Fitting a nanobody to a radical SAM protein

A patch of aromatic rings, aliphatic side chains and exposed backbone offers a binder few charges to steer by. The problem is to cover its oily surfaces closely without stranding polar groups away from water. Here the patch spans helices and loops of a radical SAM core domain-containing protein from the Terrabacteria group, and the binder is a nanobody. All structures are modeled, so every effect on binding is a prediction rather than a measurement.

The target sequence, possibly one domain of the protein: MDSITYQIGDNLYLNITNRCTNECTFCIRNKSQLFNQNYSLWLEREPSALEVLAAIGDPGKYKQIVFCGYGEPLVRLETVKEILLQPAISEARNTIKRIDTNGLANIFWGKNILPELSGLVDYMSISLNAHDAATYQKICRPFYGLPAFAAILDFIKEAKKVVPQVEISVVDLPIVDQAKCAAIAKELGVKLRIRPYYETTYTP

The starting nanobody: EVQLVESGGGLVQAGESLRLSCAASGSTIKNVLAGWYRQPPGKQREGVAAITPEGATYYAESVKGRFAISKANAKNTVYLQMNSLRPEDTAVYYCKVFKRLREYWGQGTQVTVSS

The two are predicted to dock like this:
């Protein structure tokens, strides 16, 4: 059964693609573990914007609507924009519109996509995940290789120009130096969020 | 269909320089991540250098300070300037570009550095 949406607390998460620019085993396992699951986030097909909107229903029921899910939502940039531009979504002013992203969309699209999100997104959480490129390569295995980490740093700088609230996140893994991640967050002028790691089916 | 053709390889002596070229067709390189990779004899292919659409450059530690990647968007070409060549730089050098979630490789050009 396809899960286009899933609710955690007062927040509704949108699951719109299986496609990702990384092979981060911890991201997939965390999402599955969080559900204690009777269902899978794997999609048999990518939903249309209309199907996602139908699954959202009344956005005013939620504190946040979060583009997240099994894959990287910003590979579907046009669908994300189509959803956010709907009056039912854009006029739900008490509902935070949030994107959780790995920060590689500018490489994927070959351009700075952040101006296209101006005025549409209230909050962006960017998965930095590591303190340097070598560590990022080891734990996230980006399709783009070693350039990925620096591209994420650049993406964060561009996001700050457009999105009112920007944070970075890392997973609490022994290989990750959290003090160095905090130094990066301080230099960039963003909050750092440490995500817990739940190891139920982890295979290195 | 994206096609990449490398040129500029050859046999050189240690300490000499070579410039590799990667001419692209079927897509512009302006908006893609491009890179150079090499496969030394009997070893796995390894990354050497990369250049982003915005022009930021990245290098393997073993070549930093000796190699320089660049591009000419008008010529749709990526370059690798290789200075102070060493015998351990002997390899087949490949150009690669990433377009969205697909990667495209050239067929490679041999670089051989004699002592």
């Amino acid at each position: 059964m396809d899960s286009i949406t899933y609710q955690i607390g007062d927040n509704l998460y949108l699951n719109i693609t299986n496609r990702c620019t990384n092979e981060c085993t911890f991201c997939i396992r965390n999402k599955s573990q969080l559900f204690n699951q009777n269902y899978s986030l794997w999609l048999e097909r990518e939903p249309s914007a209309l199907e996602v909107l139908a699954a959202i229903g009344d956005p005013g029921k939620y504190k946040q609507i979060v583009f997240c899910g099994y894959g990287e939502p910003l590979v579907r940039l046009e669908t994300v924009k189509e959803i956010l531009l709907q009056p039912a979504i854009s006029e739900a002013r008490n509902t935070i519109k949030r994107i959780d992203t790995n920060g590689l969309a500018n490489i994927f699209w070959g351009k700075n996509i952040l101006p296209e999100l101006s005025g549409l997104v209230d909050y962006m959480s960017i998965s930095l995940n590591a303190h340097d490129a070598a560590t990022y390569q080891k734990i996230c295995r980006p399709f783009y290789g070693l350039p990925a980490f620096a591209a994420i740093l650049d993406f964060i700088k561009e996001a700050k120009k457009v999105v009112p609230q920007v944070e970075i996140s890392v997973v609490d893994l022994p290989i990750v130096d959290q003090a160095k991640c905090a130094a990066i967050a301080k230099e960039l002028g963003v909050k750092l969020r440490i995500r817990p790691y739940y190891e139920t089916t982890y295979t290195p | 269909e994206v096609q990449l053709v490398e040129s500029g390889g050859g046999l050189v002596q240690a300490g000499e320089s070579l410039r590799l070229s990667c001419a692209a067709s079927g897509s512009t390189i302006k908006n893609v991540l491009a890179g150079w990779y090499r496969q030394p004899p009997g070893k796995q292919r390894e990354g050497v250098a990369a250049i982003t659409p915005e022009g930021a450059t990245y290098y393997a530690e073993s070549v930093k300070g000796r190699f320089a990647i660049s591009k000419a968007n008008a010529k749709n070409t990526v370059y690798l300037q290789m200075n102070s060549l060493r015998p351990e730089d002997t390899a087949v050098y490949y150009c690669k570009v990433f377009k969205r979630l697909r990667e495209y490789w050239g067929q490679g050009t041999q670089v051989t550095v004699s002592s």

Numbering is sequential along each chain, with no antibody scheme. Initially, Leu33 in the binder's CDR1 loop rests against target Ile107, Tyr144 and Pro147. CDR2 contributes Pro53 and Tyr58, and CDR3 adds Phe98, Arg100 and Leu101. Each candidate is made from the best design so far, the incumbent, and compared with it.

What does Tyr58Asn/Phe98Ile do? Computed binding goes down. In the starting binder, Tyr58 lies against target Pro147 and Ala150, while Phe98 meets target Phe143 and Tyr144. Losing both rings plausibly costs nonpolar contact, but the model cannot place this candidate reliably, so its contacts are unknown.

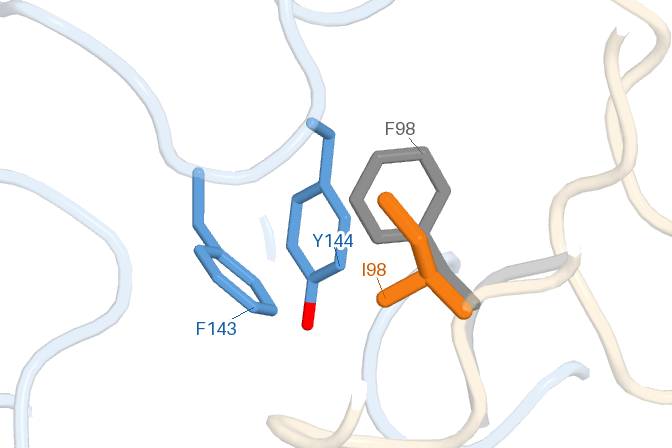
Phe98Ile, with the old side chain gray, the new one orange, and target Phe143 and Tyr144 blue. Dashes in these pictures mark polar contacts in a single prediction; some don't hold up in repeat predictions, and the text doesn't count them.

How about Leu33His/Tyr58Thr? Predicted binding is reduced, and the starting design stays. Histidine brings a polar ring where leucine touches target Ile107, Tyr144 and Pro147, and threonine shortens the side chain facing target Pro147 and Ala150. Either could be a mismatch, though no dependable pose emerges to show it.

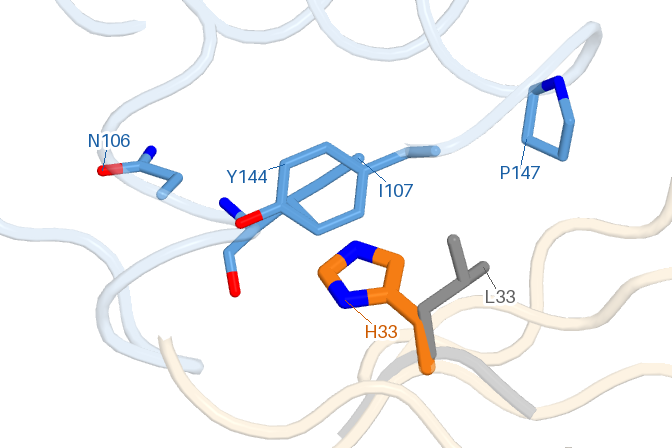
Leu33His laid onto the earlier pose, with target Asn106, Ile107, Tyr144 and Pro147.

What happens with Ala50Tyr/Tyr58Val? Computed binding goes up, making this the incumbent. Binder Ala50 only grazes target Pro147, whereas Tyr50 packs against it. Val58 keeps its predecessor's contact with that proline but gives up target Ala150. Aromatic rings often sit well against proline, so position 50 may be the better home for a tyrosine.

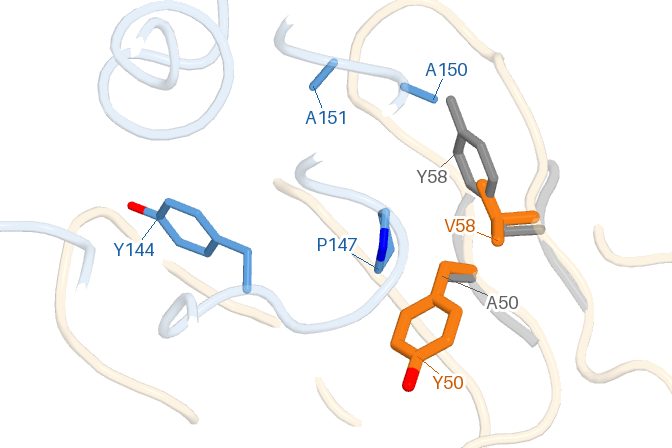
Ala50Tyr/Tyr58Val with target Tyr144, Pro147, Ala150 and Ala151.

Does Asn31Thr/Arg102Asp matter? The predicted effect is positive, and both substitutions carry forward. Before and after, binder position 31 just brushes target Gly110, and position 102 does the same with target Phe143. The second substitution reverses a charge, but the contacts do not explain the gain.

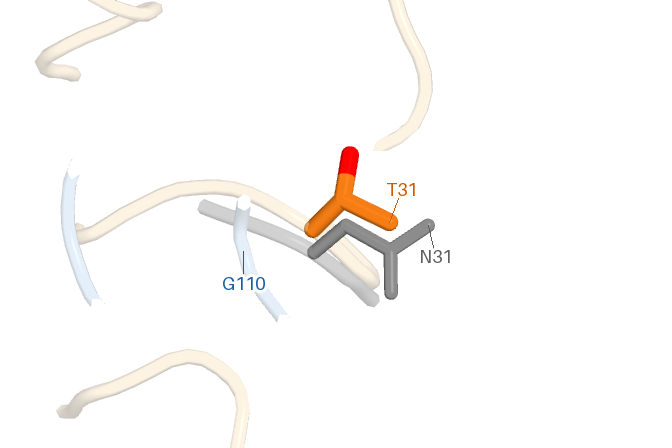
Asn31Thr with target Gly110.

What follows from Glu54Ala/Glu103Ala? Predicted binding is improved, and the candidate becomes the incumbent. Binder Glu54 has glancing contact with target Lys111 and Asn112, while Ala54 has no consistent partner. Ala103 rests on target Phe143 just as the glutamate does. Shedding carboxylates may lower the cost of displacing water, particularly beside that ring.

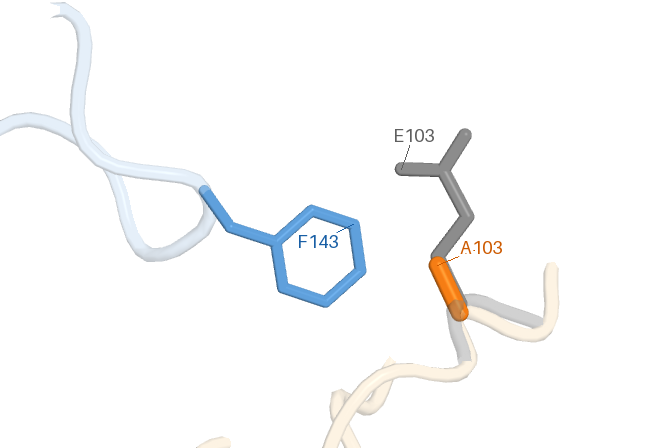
Glu103Ala with target Phe143.

How does Leu33Val/Tyr50Arg fare? It is much less likely to bind, by the model. In the incumbent, Leu33 and Tyr50 share target Pro147, and Tyr50 by now also reaches target Leu146. The candidate docks differently: both new residues touch target Trp42, Val33 meets target Tyr70, and Arg50 forms a salt bridge with target Glu44. These contacts apparently cannot replace the original nonpolar fit.

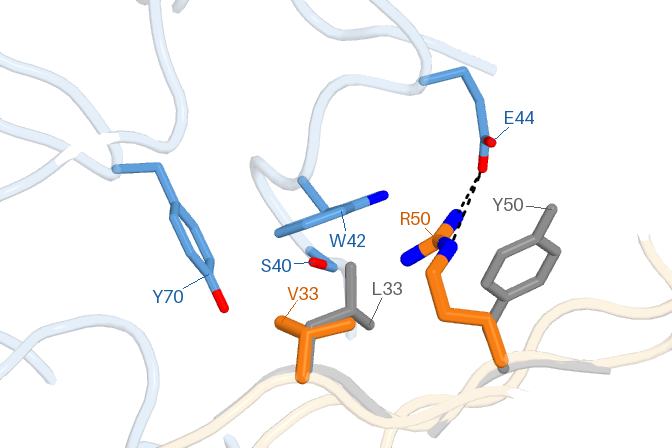
Leu33Val/Tyr50Arg, with the old binder laid onto the new pose, beside target Ser40, Trp42, Glu44 and Tyr70.

And Leu33Ser/Arg100Gln? Computed binding goes down sharply. Of leucine's contacts, the small, polar Ser33 retains only a faint touch on target Ile107. Gln100 keeps arginine's backbone hydrogen bond to target Tyr144 and its contact with Phe108, but loses Trp109. Elsewhere, binder Thr31 settles onto target Gly110 while Val58 leaves target Leu146. Lost packing is the likely cost.

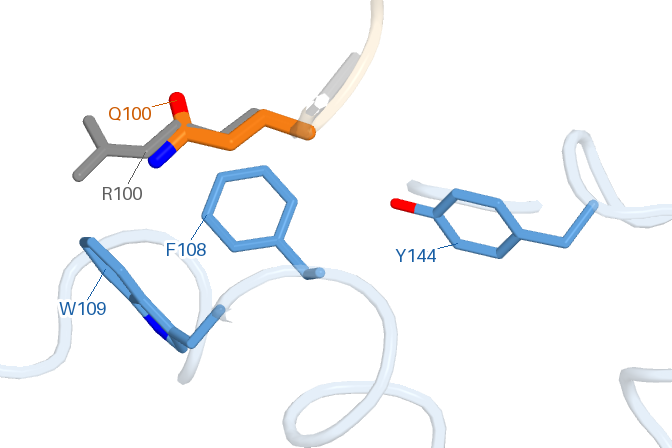
Arg100Gln with target Phe108, Trp109 and Tyr144.

What comes of Arg100Ile/Leu101Tyr? The predicted effect is strongly negative. The incumbent's Arg100 lies against target Phe108 and Trp109, and its Leu101 against target Arg19, Thr21 and Phe108. Branched isoleucine lacks arginine's reach and charge, and tyrosine may be too bulky for leucine's place. With no trustworthy pose, both explanations remain guesses.

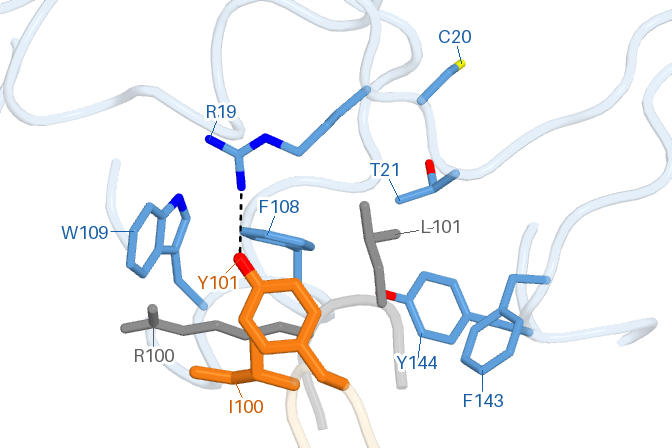
Arg100Ile/Leu101Tyr with target Arg19, Cys20, Thr21, Phe108, Trp109, Phe143 and Tyr144.

Where does Leu33Trp/Ala103Tyr lead? Predicted binding is greatly reduced. Large rings replace the leucine among target Ile107, Tyr144 and Pro147 and the alanine against target Phe143. The model finds no convincing arrangement. Crowding is a reasonable suspicion, since even an aromatic surface needs room to accept another ring.

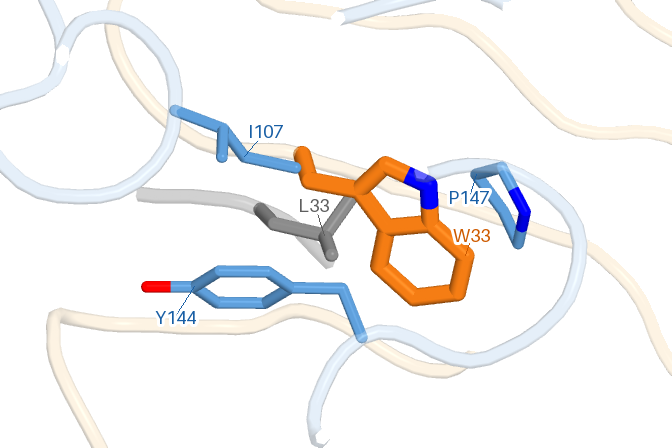
Leu33Trp with target Ile107, Tyr144 and Pro147.

What about Leu33Pro/Tyr50His? This candidate is far less likely to bind, by the model, and its placement is uncertain. Proline restricts the backbone and lacks leucine's reach toward target Ile107 and Tyr144. Histidine offers target Leu146 and Pro147 a smaller, more polar ring than tyrosine. Both could loosen the fit.

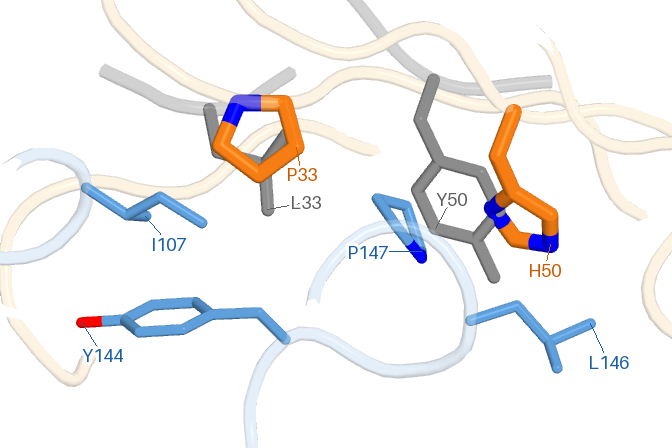
Leu33Pro/Tyr50His with target Ile107, Tyr144, Leu146 and Pro147.

How does Tyr50Ala/Phe98Ile compare? Computed binding goes down. Binder Ile98 still meets target Phe143 and Tyr144, but Ala50 loses target Leu146 and scarcely reaches Pro147. Neighbors change too: Leu33 loses target Ile107 and Val58 loses target Leu146, although Thr31 gains target Gly110. This suggests that Tyr50 helps seat the surrounding residues, though the substitution at 98 may contribute.

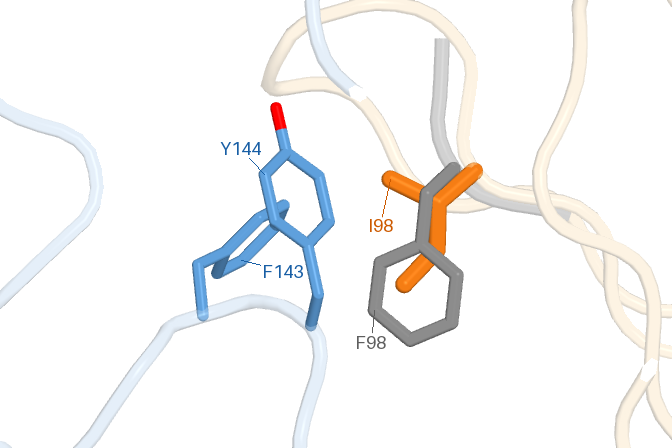
Phe98Ile with target Phe143 and Tyr144.

What if the tyrosine changes places, as in Leu33Tyr/Tyr50Val? Predicted binding falls steeply, and no reliable pose is found. Both incumbent residues touch target Pro147, yet their shapes seem not to be interchangeable. A ring at binder position 33 may crowd target Ile107 and Tyr144, while Val50 may fall short of target Leu146.

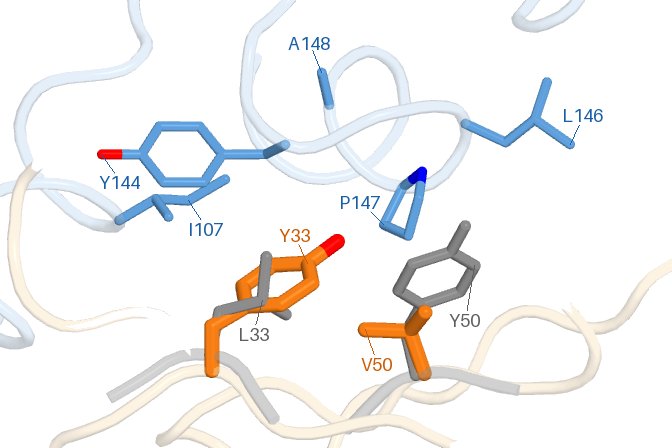
Leu33Tyr/Tyr50Val with target Ile107, Tyr144, Leu146, Pro147 and Ala148.

What is the effect of Val32Leu/Ala56Asp? Computed binding goes up, giving a new incumbent. Neither valine nor leucine at binder position 32 holds a lasting target contact. Ala56 has none either, and Asp56 sits near target Asp154, where like charges should repel. The contacts leave this improvement unexplained.

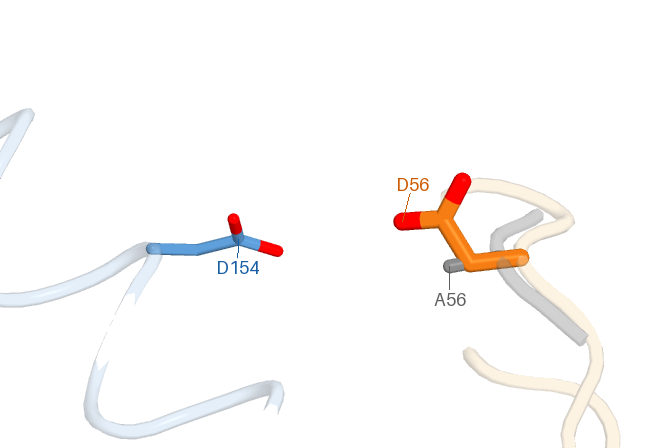
Ala56Asp with target Asp154.

How does the model respond to Tyr50Ala/Arg100Gly? Predicted binding is heavily reduced. Binder Ala50 touches target Pro147 but no longer Leu146. Gly100 preserves the backbone hydrogen bond to target Tyr144 while losing Phe108 and Trp109, and binder Ala103 comes away from target Phe143. The hydrogen bond appears insufficient without side-chain packing around it.

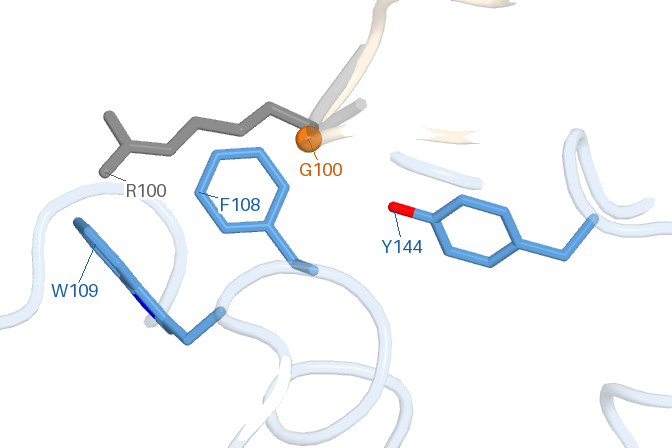
Arg100Gly with target Phe108, Trp109 and Tyr144.

What does Tyr50Ile/Val58Ile bring? The predicted effect is large and negative. The incumbent's Tyr50 and Val58 both cover target Leu146 and Pro147, whereas the candidate cannot be positioned with confidence. Two isoleucines are amply hydrophobic, so shape probably matters here as well as oiliness.

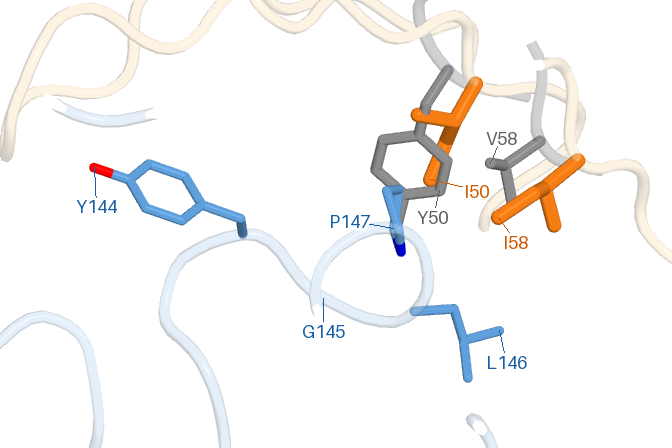
Tyr50Ile/Val58Ile with target Tyr144, Gly145, Leu146 and Pro147.

And what of Val58His/Asp102Arg? Computed binding goes down, and the incumbent stands. Binder His58 touches target Leu146 and Pro147 as valine does, and position 102 still only skims target Phe143. The contacts reveal no cause, although a polar ring on a nonpolar patch or the restored positive charge could be responsible.

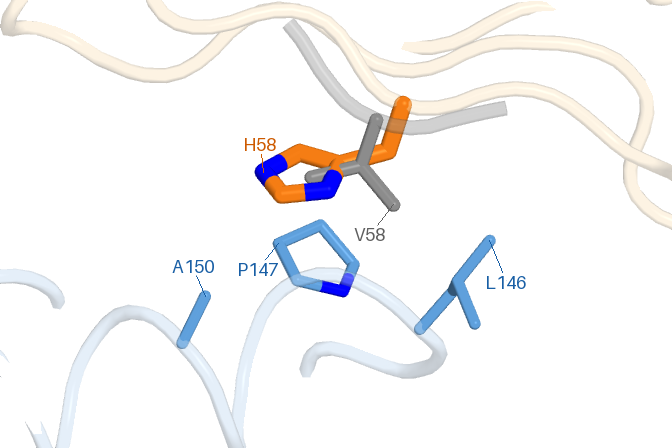
Val58His with target Leu146, Pro147 and Ala150.

The best design overall carries Asn31Thr/Val32Leu/Ala50Tyr/Glu54Ala/Ala56Asp/Tyr58Val/Arg102Asp/Glu103Ala. Its predicted binding is far better than that of the starting nanobody, and its interface is modeled with confidence.

Its sequence: EVQLVESGGGLVQAGESLRLSCAASGSTIKTLLAGWYRQPPGKQREGVAYITPAGDTVYAESVKGRFAISKANAKNTVYLQMNSLRPEDTAVYYCKVFKRLDAYWGQGTQVTVSS

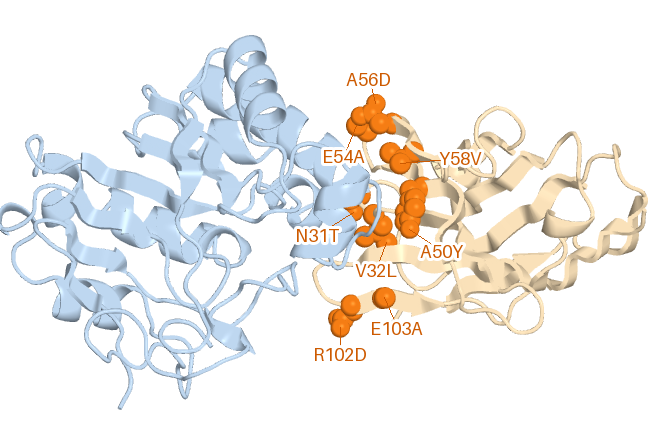
The whole final complex, with the target pale blue, the binder pale orange and side chains that differ from the start as orange spheres.

For this target, the predictions favor closely fitted nonpolar cover around Pro147. On the binder, that means leucine at 33, which also reaches target Ile107 and Tyr144, with tyrosine at 50 and compact valine at 58 sharing target Leu146. In CDR3 they favor Phe98 against target Phe143 and Tyr144, a small Ala103 beside it, the long Arg100 across target Phe108 and Trp109, and Leu101 against target Arg19, Thr21 and Phe108. Binder Pro53 contacts target Gly110 but is never varied. At the fringe, both comparisons at binder position 102 favor the design with aspartate over the one with arginine.

The predictions argue against making binder position 33 smaller, bulkier or polar, replacing the rings at 50 and 98, or shortening Arg100. Because every substitution is tested with a partner, these preferences rest on patterns across candidates, and none is an isolated effect.